Study Notes: A Nanobody Against a Bacterial Anti-Sigma Factor Antagonist

The target is an anti-sigma factor antagonist from Verrucomicrobiota, possibly one domain of a longer protein. Such proteins help control transcription by binding anti-sigma factors, which would otherwise hold sigma factors back.

Target sequence: MKIEHDGTNLRVSEIGELNAVNASQFRDEVRAAMPRTPTSIEIDLTDTKFVDSSGLGALFALYKAANHSRDGVTLRLLNPRPPIQQLFELTQLHQLYEIARR

The binder is a nanobody of 119 residues, with three variable loops (CDR1, CDR2 and CDR3) on a conserved framework. Both chains are numbered sequentially as shown.

Starting binder sequence: QVQLQESGGGLVQAGGSLRLSCAASGIAFNKTPMAWYRQTPGKQRERIAIIISPEFTLYVDSVKGRFTISRDDAKNTMYLQMNSLIPEDTAVYYCNLIKNTRRQPEEFWGRGTQVTVSS

Backbone model:
Amino acid sequence: MKIEHDGTNLRVSEIGELNAVNASQFRDEVRAAMPRTPTSIEIDLTDTKFVDSSGLGALFALYKAANHSRDGVTLRLLNPRPPIQQLFELTQLHQLYEIARR
Amino acid sequence: QVQLQESGGGLVQAGGSLRLSCAASGIAFNKTPMAWYRQTPGKQRERIAIIISPEFTLYVDSVKGRFTISRDDAKNTMYLQMNSLIPEDTAVYYCNLIKNTRRQPEEFWGRGTQVTVSS
Repeated sequence: MKIEHDGTNLRVSEIGELNAVNASQFRDEVRAAMPRTPTSIEIDLTDTKFVDSSGLGALFALYKAANHSRDGVTLRLLNPRPPIQQLFELTQLHQLYEIARR
Repeated sequence: QVQLQESGGGLVQAGGSLRLSCAASGIAFNKTPMAWYRQTPGKQRERIAIIISPEFTLYVDSVKGRFTISRDDAKNTMYLQMNSLIPEDTAVYYCNLIKNTRRQPEEFWGRGTQVTVSS
């Protein structure tokens, strides 16, 4: 997992799977890396082969943490594979995060 | 194969409480996202609560603080405790389960249970 800053924009990439083994570490590391006033948080799922319910929980928890400030942080999920995008749509995570291709 | 059966609906006066249950069969229960939806005639189904893991639940604002989603994995049963009911809560309530697999997630629905809140 790689975390990069561009000013107040945070990008997380190189996520192979998001599952029970790493979901808490993912959540805690992204929260710790979050700027005080983030503009965007982008989770790049290009390399991601699977997301389980713990991974979903981490994404929902990150949404709650980002919205704690009440101001519009842009939250994006980049390049999910079709089964993972369907999982996001069925759980309506796509209403909390913008799903994008880049 | 996977079947969901809701129960606990009925008629209740405003201010009252109900507890809905959703029994699941045909699946090894745990680690699956589950949700409660409701639908009034002429409107789309609305997800009102979701439980993704033991530590994570989410509610729509209209039910937050009044409704509590929970589950008992040993009994393969999800619950919705509904308190301080108002007539606007009148709807058919549906249980939803998402079976997550590495190939493609599958969605399952119960038949629904009617909740009617009288003024």

The site is a largely hydrophobic surface on the target's helices, including L56, F60, L87 and L90, with polar features such as E17, K64 and Q92 around it. In the starting model, the binder's CDR2 covers L56 to A61, while CDR3 reaches F50, the P83 to L90 stretch and E17. All structures here are models, and whether a mutation helps, hurts or does nothing was likewise computed, not measured.

Does F56V/N100F/P105Q improve binding, or is it a liability? In the starting binder, F56 in CDR2 lies against the target's G57, F60 and A61. In CDR3, N100 contacts F50 and L87 and hydrogen-bonds to the backbone of V51, while P105 sits against P83, Q86, L87 and L90.
Result: It's predicted to be a liability. V56 keeps only F60, F100 shifts to D52, S53 and L87, and Q105 keeps L87 while bonding to the backbone of P83. Binder R102 also loses its salt bridge with target E17. One likely factor is that phenylalanine's side chain cannot replace asparagine's hydrogen bond, but the three mutations are not separated.

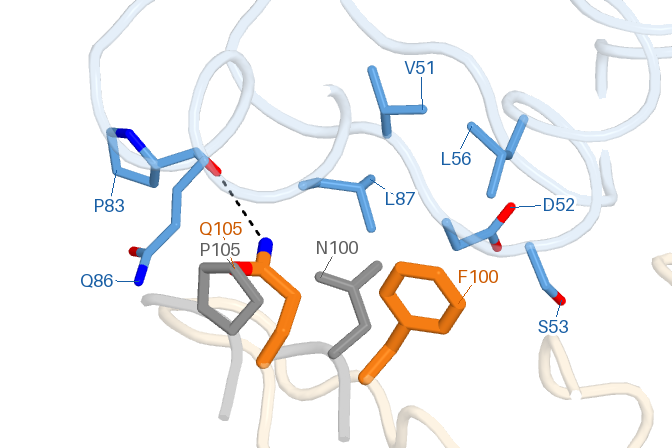
Close-up of N100F and P105Q, with the old side chains gray, the new ones orange and target residues including V51, D52, L87 and P83 blue. The close-ups each come from a single predicted structure, whose polar contacts are dashed; a bond that most other predictions lack is treated as absent in the text.

How does T101R change affinity for the target? T101, in CDR3, only brushes the target's F50.
Result: Probably leaves it unchanged. R101 brushes F50 just as lightly. The added length and positive charge apparently find no partner, which would fit a position at the margin of the interface. The current lead is still the starting binder.

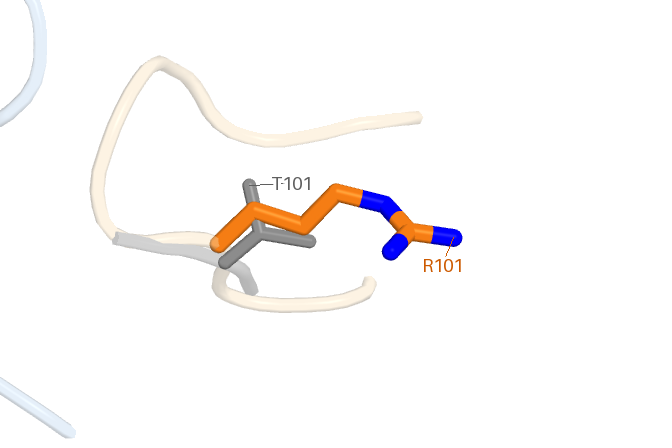
Close-up of T101R, where no target residue is close enough to be drawn.

Predict the consequence of T101S/R103E for target engagement. Both positions are in CDR3: T101 grazes the target's F50, and R103 grazes P83.
Result: Probably stronger engagement. S101 and E103 make the same light contacts as before, so the contacts don't explain the gain, nor can it be assigned to either mutation. R103E does reverse a charge, which may act at longer range. This candidate becomes the current lead, carrying S101 and E103 forward.

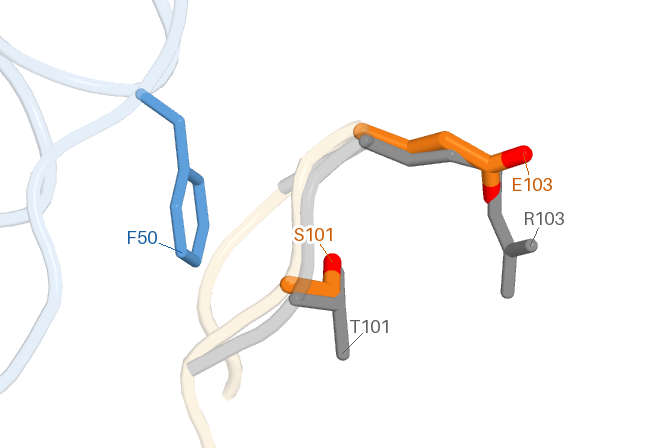
Close-up of T101S and R103E, with the target's F50 drawn.

Does I52M improve binding, or is it a liability? In the current lead, I52 in CDR2 sits against the target's S53, L56 and F60.
Result: It's predicted to be a liability. M52 still covers L56 and F60, adds G57, and its backbone hydrogen-bonds to S53. More contacts, then, do not bring a better prediction. Methionine is more flexible than isoleucine, and holding it in place may cost more than it returns. I52 stays.

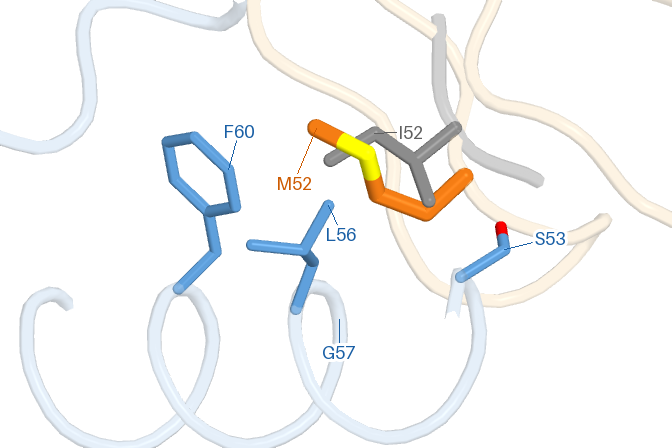
Close-up of I52M, with the target's S53, L56, G57 and F60 drawn.

How does I52A/L58F change affinity for the target? I52 has the contacts just described, and its CDR2 neighbor L58 rests on the target's F60.
Result: Probably lowers it. A52 keeps only F60, whereas F58 holds F60 and adds Y63 and L96. Elsewhere, binder I98 loses T91. Alanine is probably too small to fill isoleucine's place, and the larger F58 does not make up the difference, though the pair was tried only together.

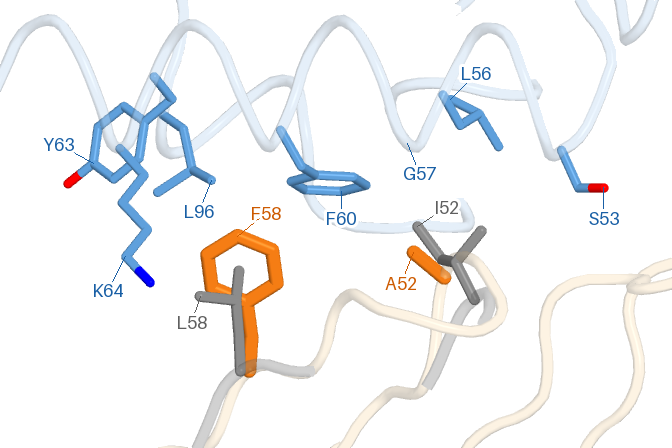
Close-up of I52A and L58F, with target residues including S53, L56, F60, Y63 and L96 drawn.

Predict the consequence of P33M/F56D/R102H for target engagement. P33 in CDR1 touches the target's T91, F56 in CDR2 covers G57 and A61, and R102 in CDR3 pairs with E17 while lying against F50.
Result: Probably no change in engagement. M33 moves onto S53, L56 and L87. D56 keeps G57 and forms a salt bridge with the target's R27, a match of opposite charges. H102 keeps F50 but loses E17, and binder K31 loses its backbone hydrogen bond to S53. Gains and losses may cancel, but the mix hides each mutation's share. The current lead stands.

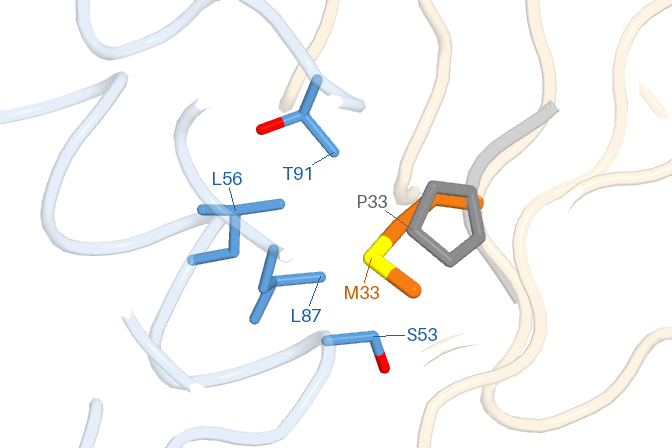
Close-up of P33M, with the target's S53, L56, L87 and T91 drawn.

Does R102H improve binding, or is it a liability? This time the mutation is alone, and R102 again contacts F50 and forms a salt bridge with E17 on the target.
Result: It's predicted to be a liability. H102 stays against F50 but the salt bridge is gone. Histidine is mostly uncharged at neutral pH, so it is a poor stand-in for arginine opposite an acidic residue. R102 stays.

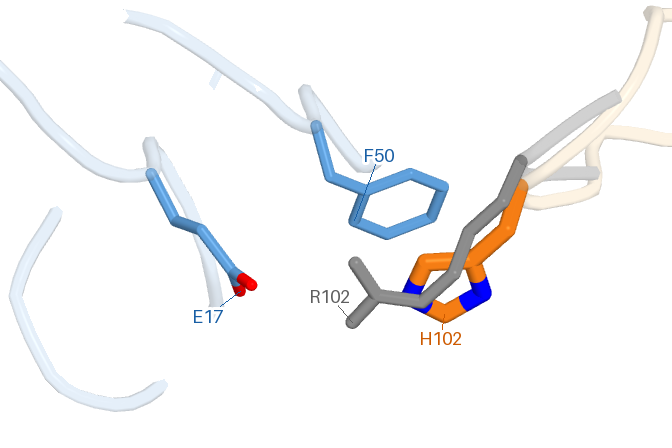
Close-up of R102H, with the target's E17 and F50 drawn.

How does L58V change affinity for the target? L58, in CDR2, lies on the target's F60.
Result: Probably leaves it unchanged. V58 keeps the F60 contact. Both side chains are hydrophobic, and the slightly smaller one appears to be enough here. The current lead keeps L58.

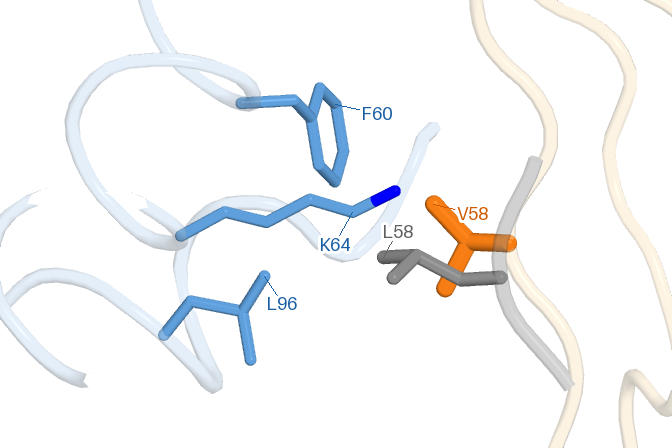
Close-up of L58V, with the target's F60, K64 and L96 drawn.

Predict the consequence of S53T for target engagement. The binder's own S53, in CDR2, has no steady contact with the target.
Result: Probably stronger engagement. T53 now brushes the target's S53 and G57. Around it, binder R47 switches its hydrogen bond from the backbone of T91 to that of L90, I52 trades F60 for T91, and F56 trades A61 for L56. Threonine's extra methyl group may add a little useful surface, though the new contact is light. T53 joins S101 and E103 in the current lead.

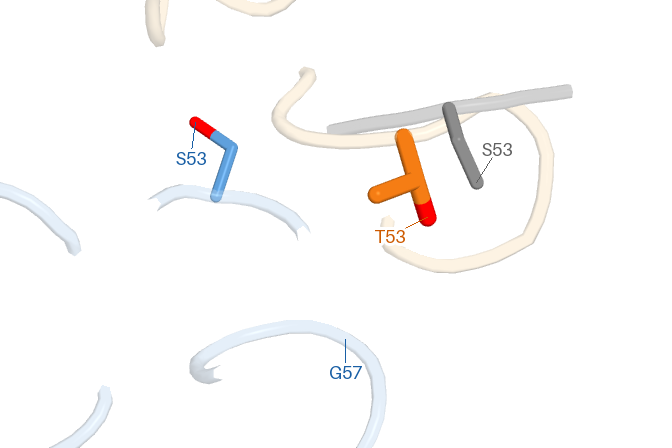
Close-up of S53T, with the target's S53 and G57 drawn.

Does N100S/R102P improve binding, or is it a liability? Both residues are in CDR3. N100 touches the target's F50 and L87 and hydrogen-bonds to the backbone of V51; R102 touches F50 and pairs with E17.
Result: It's predicted to be a liability. S100 and P102 keep only F50. Serine is shorter than asparagine and proline carries no charge, so the lost hydrogen bond and salt bridge are likely costs, in proportions this candidate cannot show.

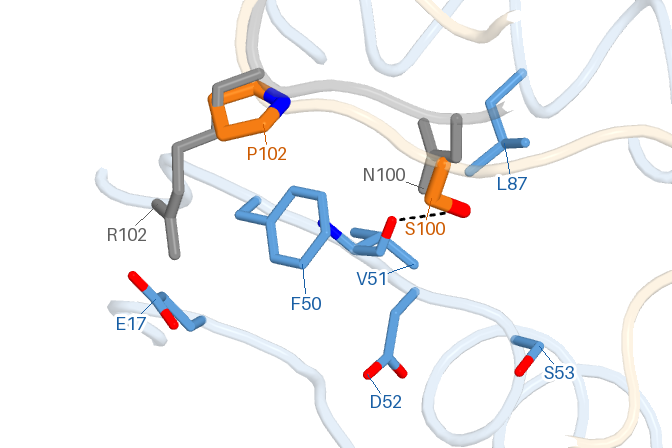
Close-up of N100S and R102P, with target residues including E17, F50, V51 and L87 drawn.

How does F56Q/T57S/E107Y change affinity for the target? In the current lead, F56 covers the target's L56, F60 and L93, its CDR2 neighbor T57 grazes F60, and E107 in CDR3 lies against L90.
Result: Probably lowers it. Q56 moves to G57 and A61 and hydrogen-bonds to K64, the backbone of S57 also bonds to K64, and Y107 keeps L90 while bonding to its backbone. Even with these new hydrogen bonds the prediction falls. Polar glutamine may suit this hydrophobic patch poorly, but three mutations changed at once.

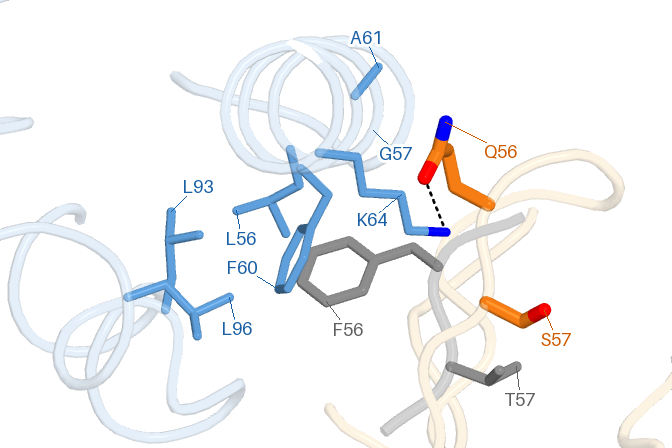
Close-up of F56Q and T57S, with target residues including L56, G57, F60, A61 and K64 drawn.

Predict the consequence of I50P/P105K/E107S for target engagement. I50 in CDR2 rests on the target's T91. In CDR3, P105 covers P83, Q86, L87 and L90, and E107 contacts L90.
Result: Probably much weaker engagement. P50 and S107 have no steady contact with the target, K105 loses L90, and binder R47 loses its hydrogen bond to the backbone of L90. The likely cause is this broad loss of contact, though no single mutation can be blamed.

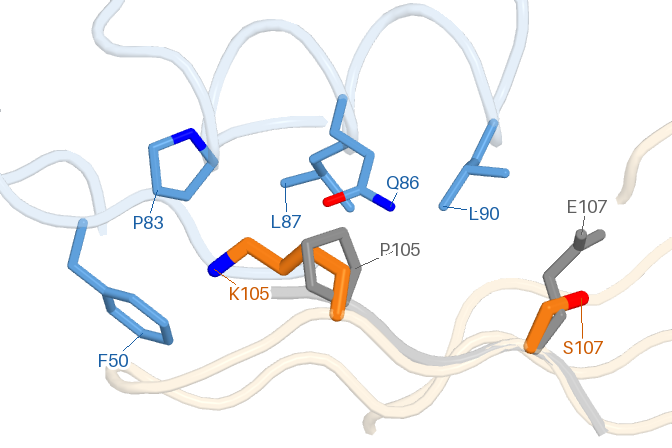
Close-up of P105K and E107S, with the target's F50, P83, Q86, L87 and L90 drawn.

Does F56L improve binding, or is it a liability? F56, in CDR2, sits against the target's L56, F60 and L93.
Result: It's predicted to be a liability. L56 on the binder keeps F60 and gains G57 but gives up the target's L56 and L93. Leucine is hydrophobic but not aromatic, and that lost coverage may matter; the contacts do not settle it. F56 stays.

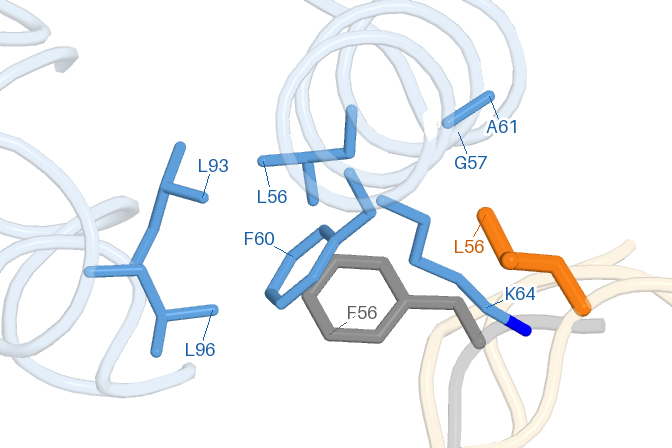
Close-up of F56L, with target residues including L56, G57, F60 and L93 drawn.

How does T32F/Q104V change affinity for the target? T32 in CDR1 brushes the target's S53, and Q104 in CDR3 lies against Q86.
Result: Probably lowers it. F32 still only brushes S53, and V104 is reduced to grazing Q86. Binder F56 also slides from L56 and L93 to G57 and A61. The contacts do not show which mutation is responsible.

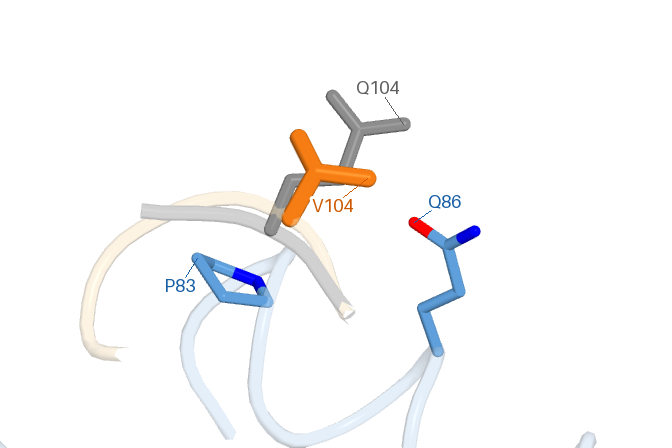
Close-up of Q104V, with the target's P83 and Q86 drawn.

Predict the consequence of R102P/P105A/E107D for target engagement. These three CDR3 residues make contacts already met: R102 with the target's E17 and F50, P105 with P83, Q86, L87 and L90, and E107 with L90.
Result: Probably no change in engagement. P102 loses E17 but keeps F50. A105 keeps Q86 and L87, and its backbone hydrogen-bonds to Q86. D107, still acidic, keeps L90. The new hydrogen bond may offset some of the loss, but the parts are not separated. The current lead stays as it was.

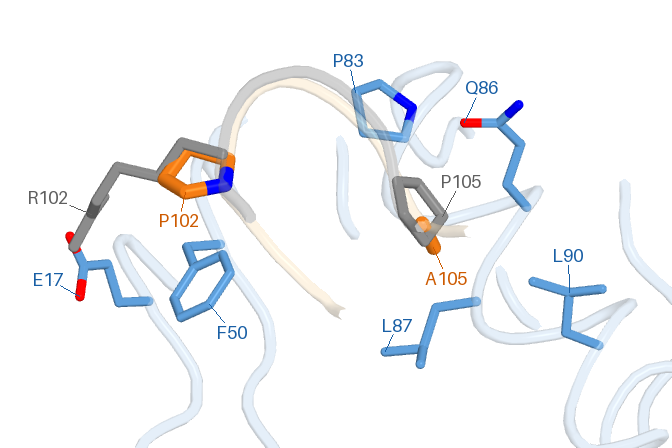
Close-up of P105A and R102P, with target residues including E17, F50, Q86 and L87 drawn.

Does I98K/S101E improve binding, or is it a liability? Both are in CDR3: I98 lies against the target's L90, and S101 brushes F50.
Result: It's predicted to be a liability. K98 still reaches L90 and E101 still brushes F50, but binder R47 loses its hydrogen bond to the backbone of L90. A charged lysine is probably a poorer neighbor for leucine than isoleucine is, although S101E may contribute.

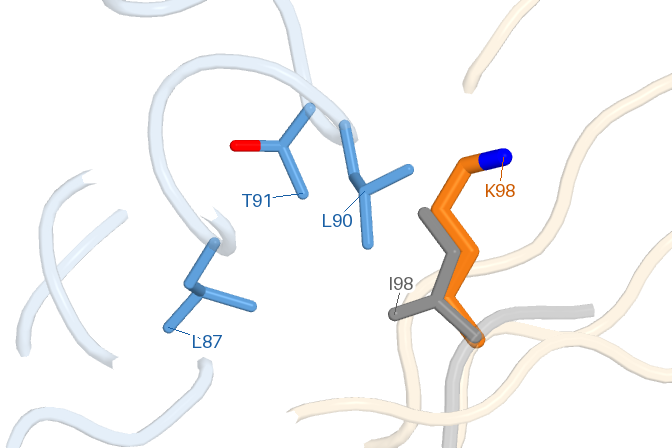
Close-up of I98K, with the target's L87, L90 and T91 drawn.

How does F29I/F56V/Q104V change affinity for the target? F29 in CDR1 has no steady contact, F56 in CDR2 covers the target's L56, F60 and L93, and Q104 in CDR3 lies against Q86.
Result: Probably raises it. I29 still makes no steady contact, V56 keeps only G57, and V104 merely grazes Q86. Elsewhere, P33 gains L56, Y37 hydrogen-bonds to Q92, and R47 returns to the backbone of T91. These shifts may repay the contacts lost directly, but the trio does not show which mutation helps. All three enter the current lead.

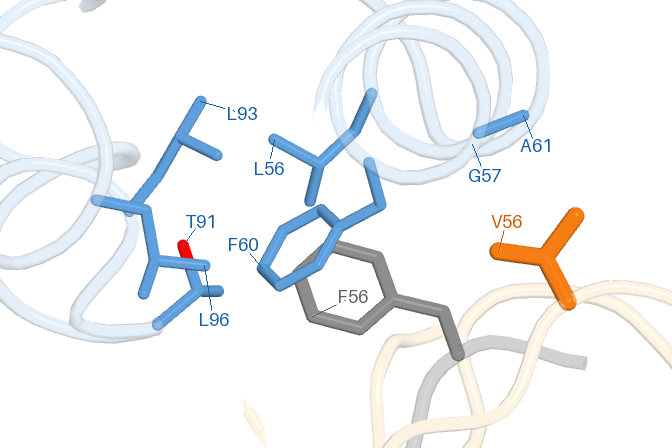
Close-up of F56V, with target residues including L56, G57, F60 and L93 drawn.

This last candidate is the best overall, and is predicted to be far better than the starting binder. It carries F29I, S53T, F56V, T101S, R103E and Q104V.

Final binder sequence: QVQLQESGGGLVQAGGSLRLSCAASGIAINKTPMAWYRQTPGKQRERIAIIITPEVTLYVDSVKGRFTISRDDAKNTMYLQMNSLIPEDTAVYYCNLIKNSREVPEEFWGRGTQVTVSS

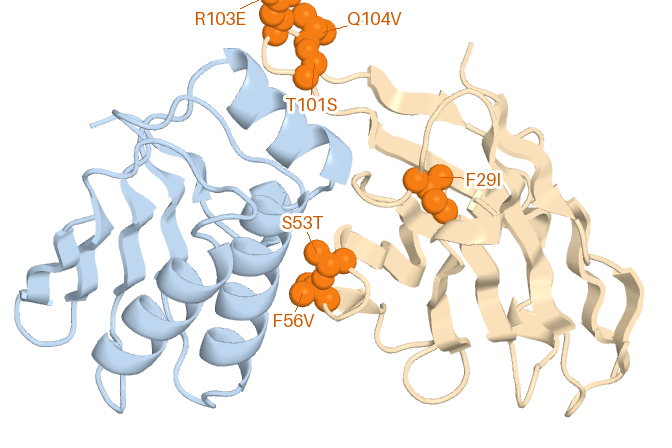
The whole final complex, with the target pale blue, the binder pale orange and the side chains that differ from the start shown as orange spheres.

What does this target want from a binder? The predictions favor hydrophobic side chains over its helical surface. I52 is the clearest case: M52 alone is predicted to be worse, and A52 is worse in a pair. Position 58 accepts leucine or valine. I50 and I98 also belong to this hydrophobic contact, and the candidates with proline at 50 or lysine at 98 both fall, though each had companions. P105 covers P83 to L90; glutamine and lysine appear there in weaker candidates, alanine in a neutral one.

At the polar features, R102 suits the target's acidic E17, and R102H alone is predicted to hurt. Yet two mixed candidates without that salt bridge come out neutral, so its loss can perhaps be offset. N100 hydrogen-bonds to the backbone of V51, and both candidates that replace it are predicted to be weaker. An acidic residue at 107 keeps contact with L90.

Position 56 calls for caution. Leucine alone is predicted to hurt, while valine appears in both a weaker candidate and the best one, so its effect seems to depend on its companions. Small changes at the margin can also count: S53T helps alone, and T101S/R103E helps as a pair, for reasons the contacts barely show. Best avoided, on these predictions, are changes that strip several contacts at once, and the assumption that more contacts always mean stronger binding.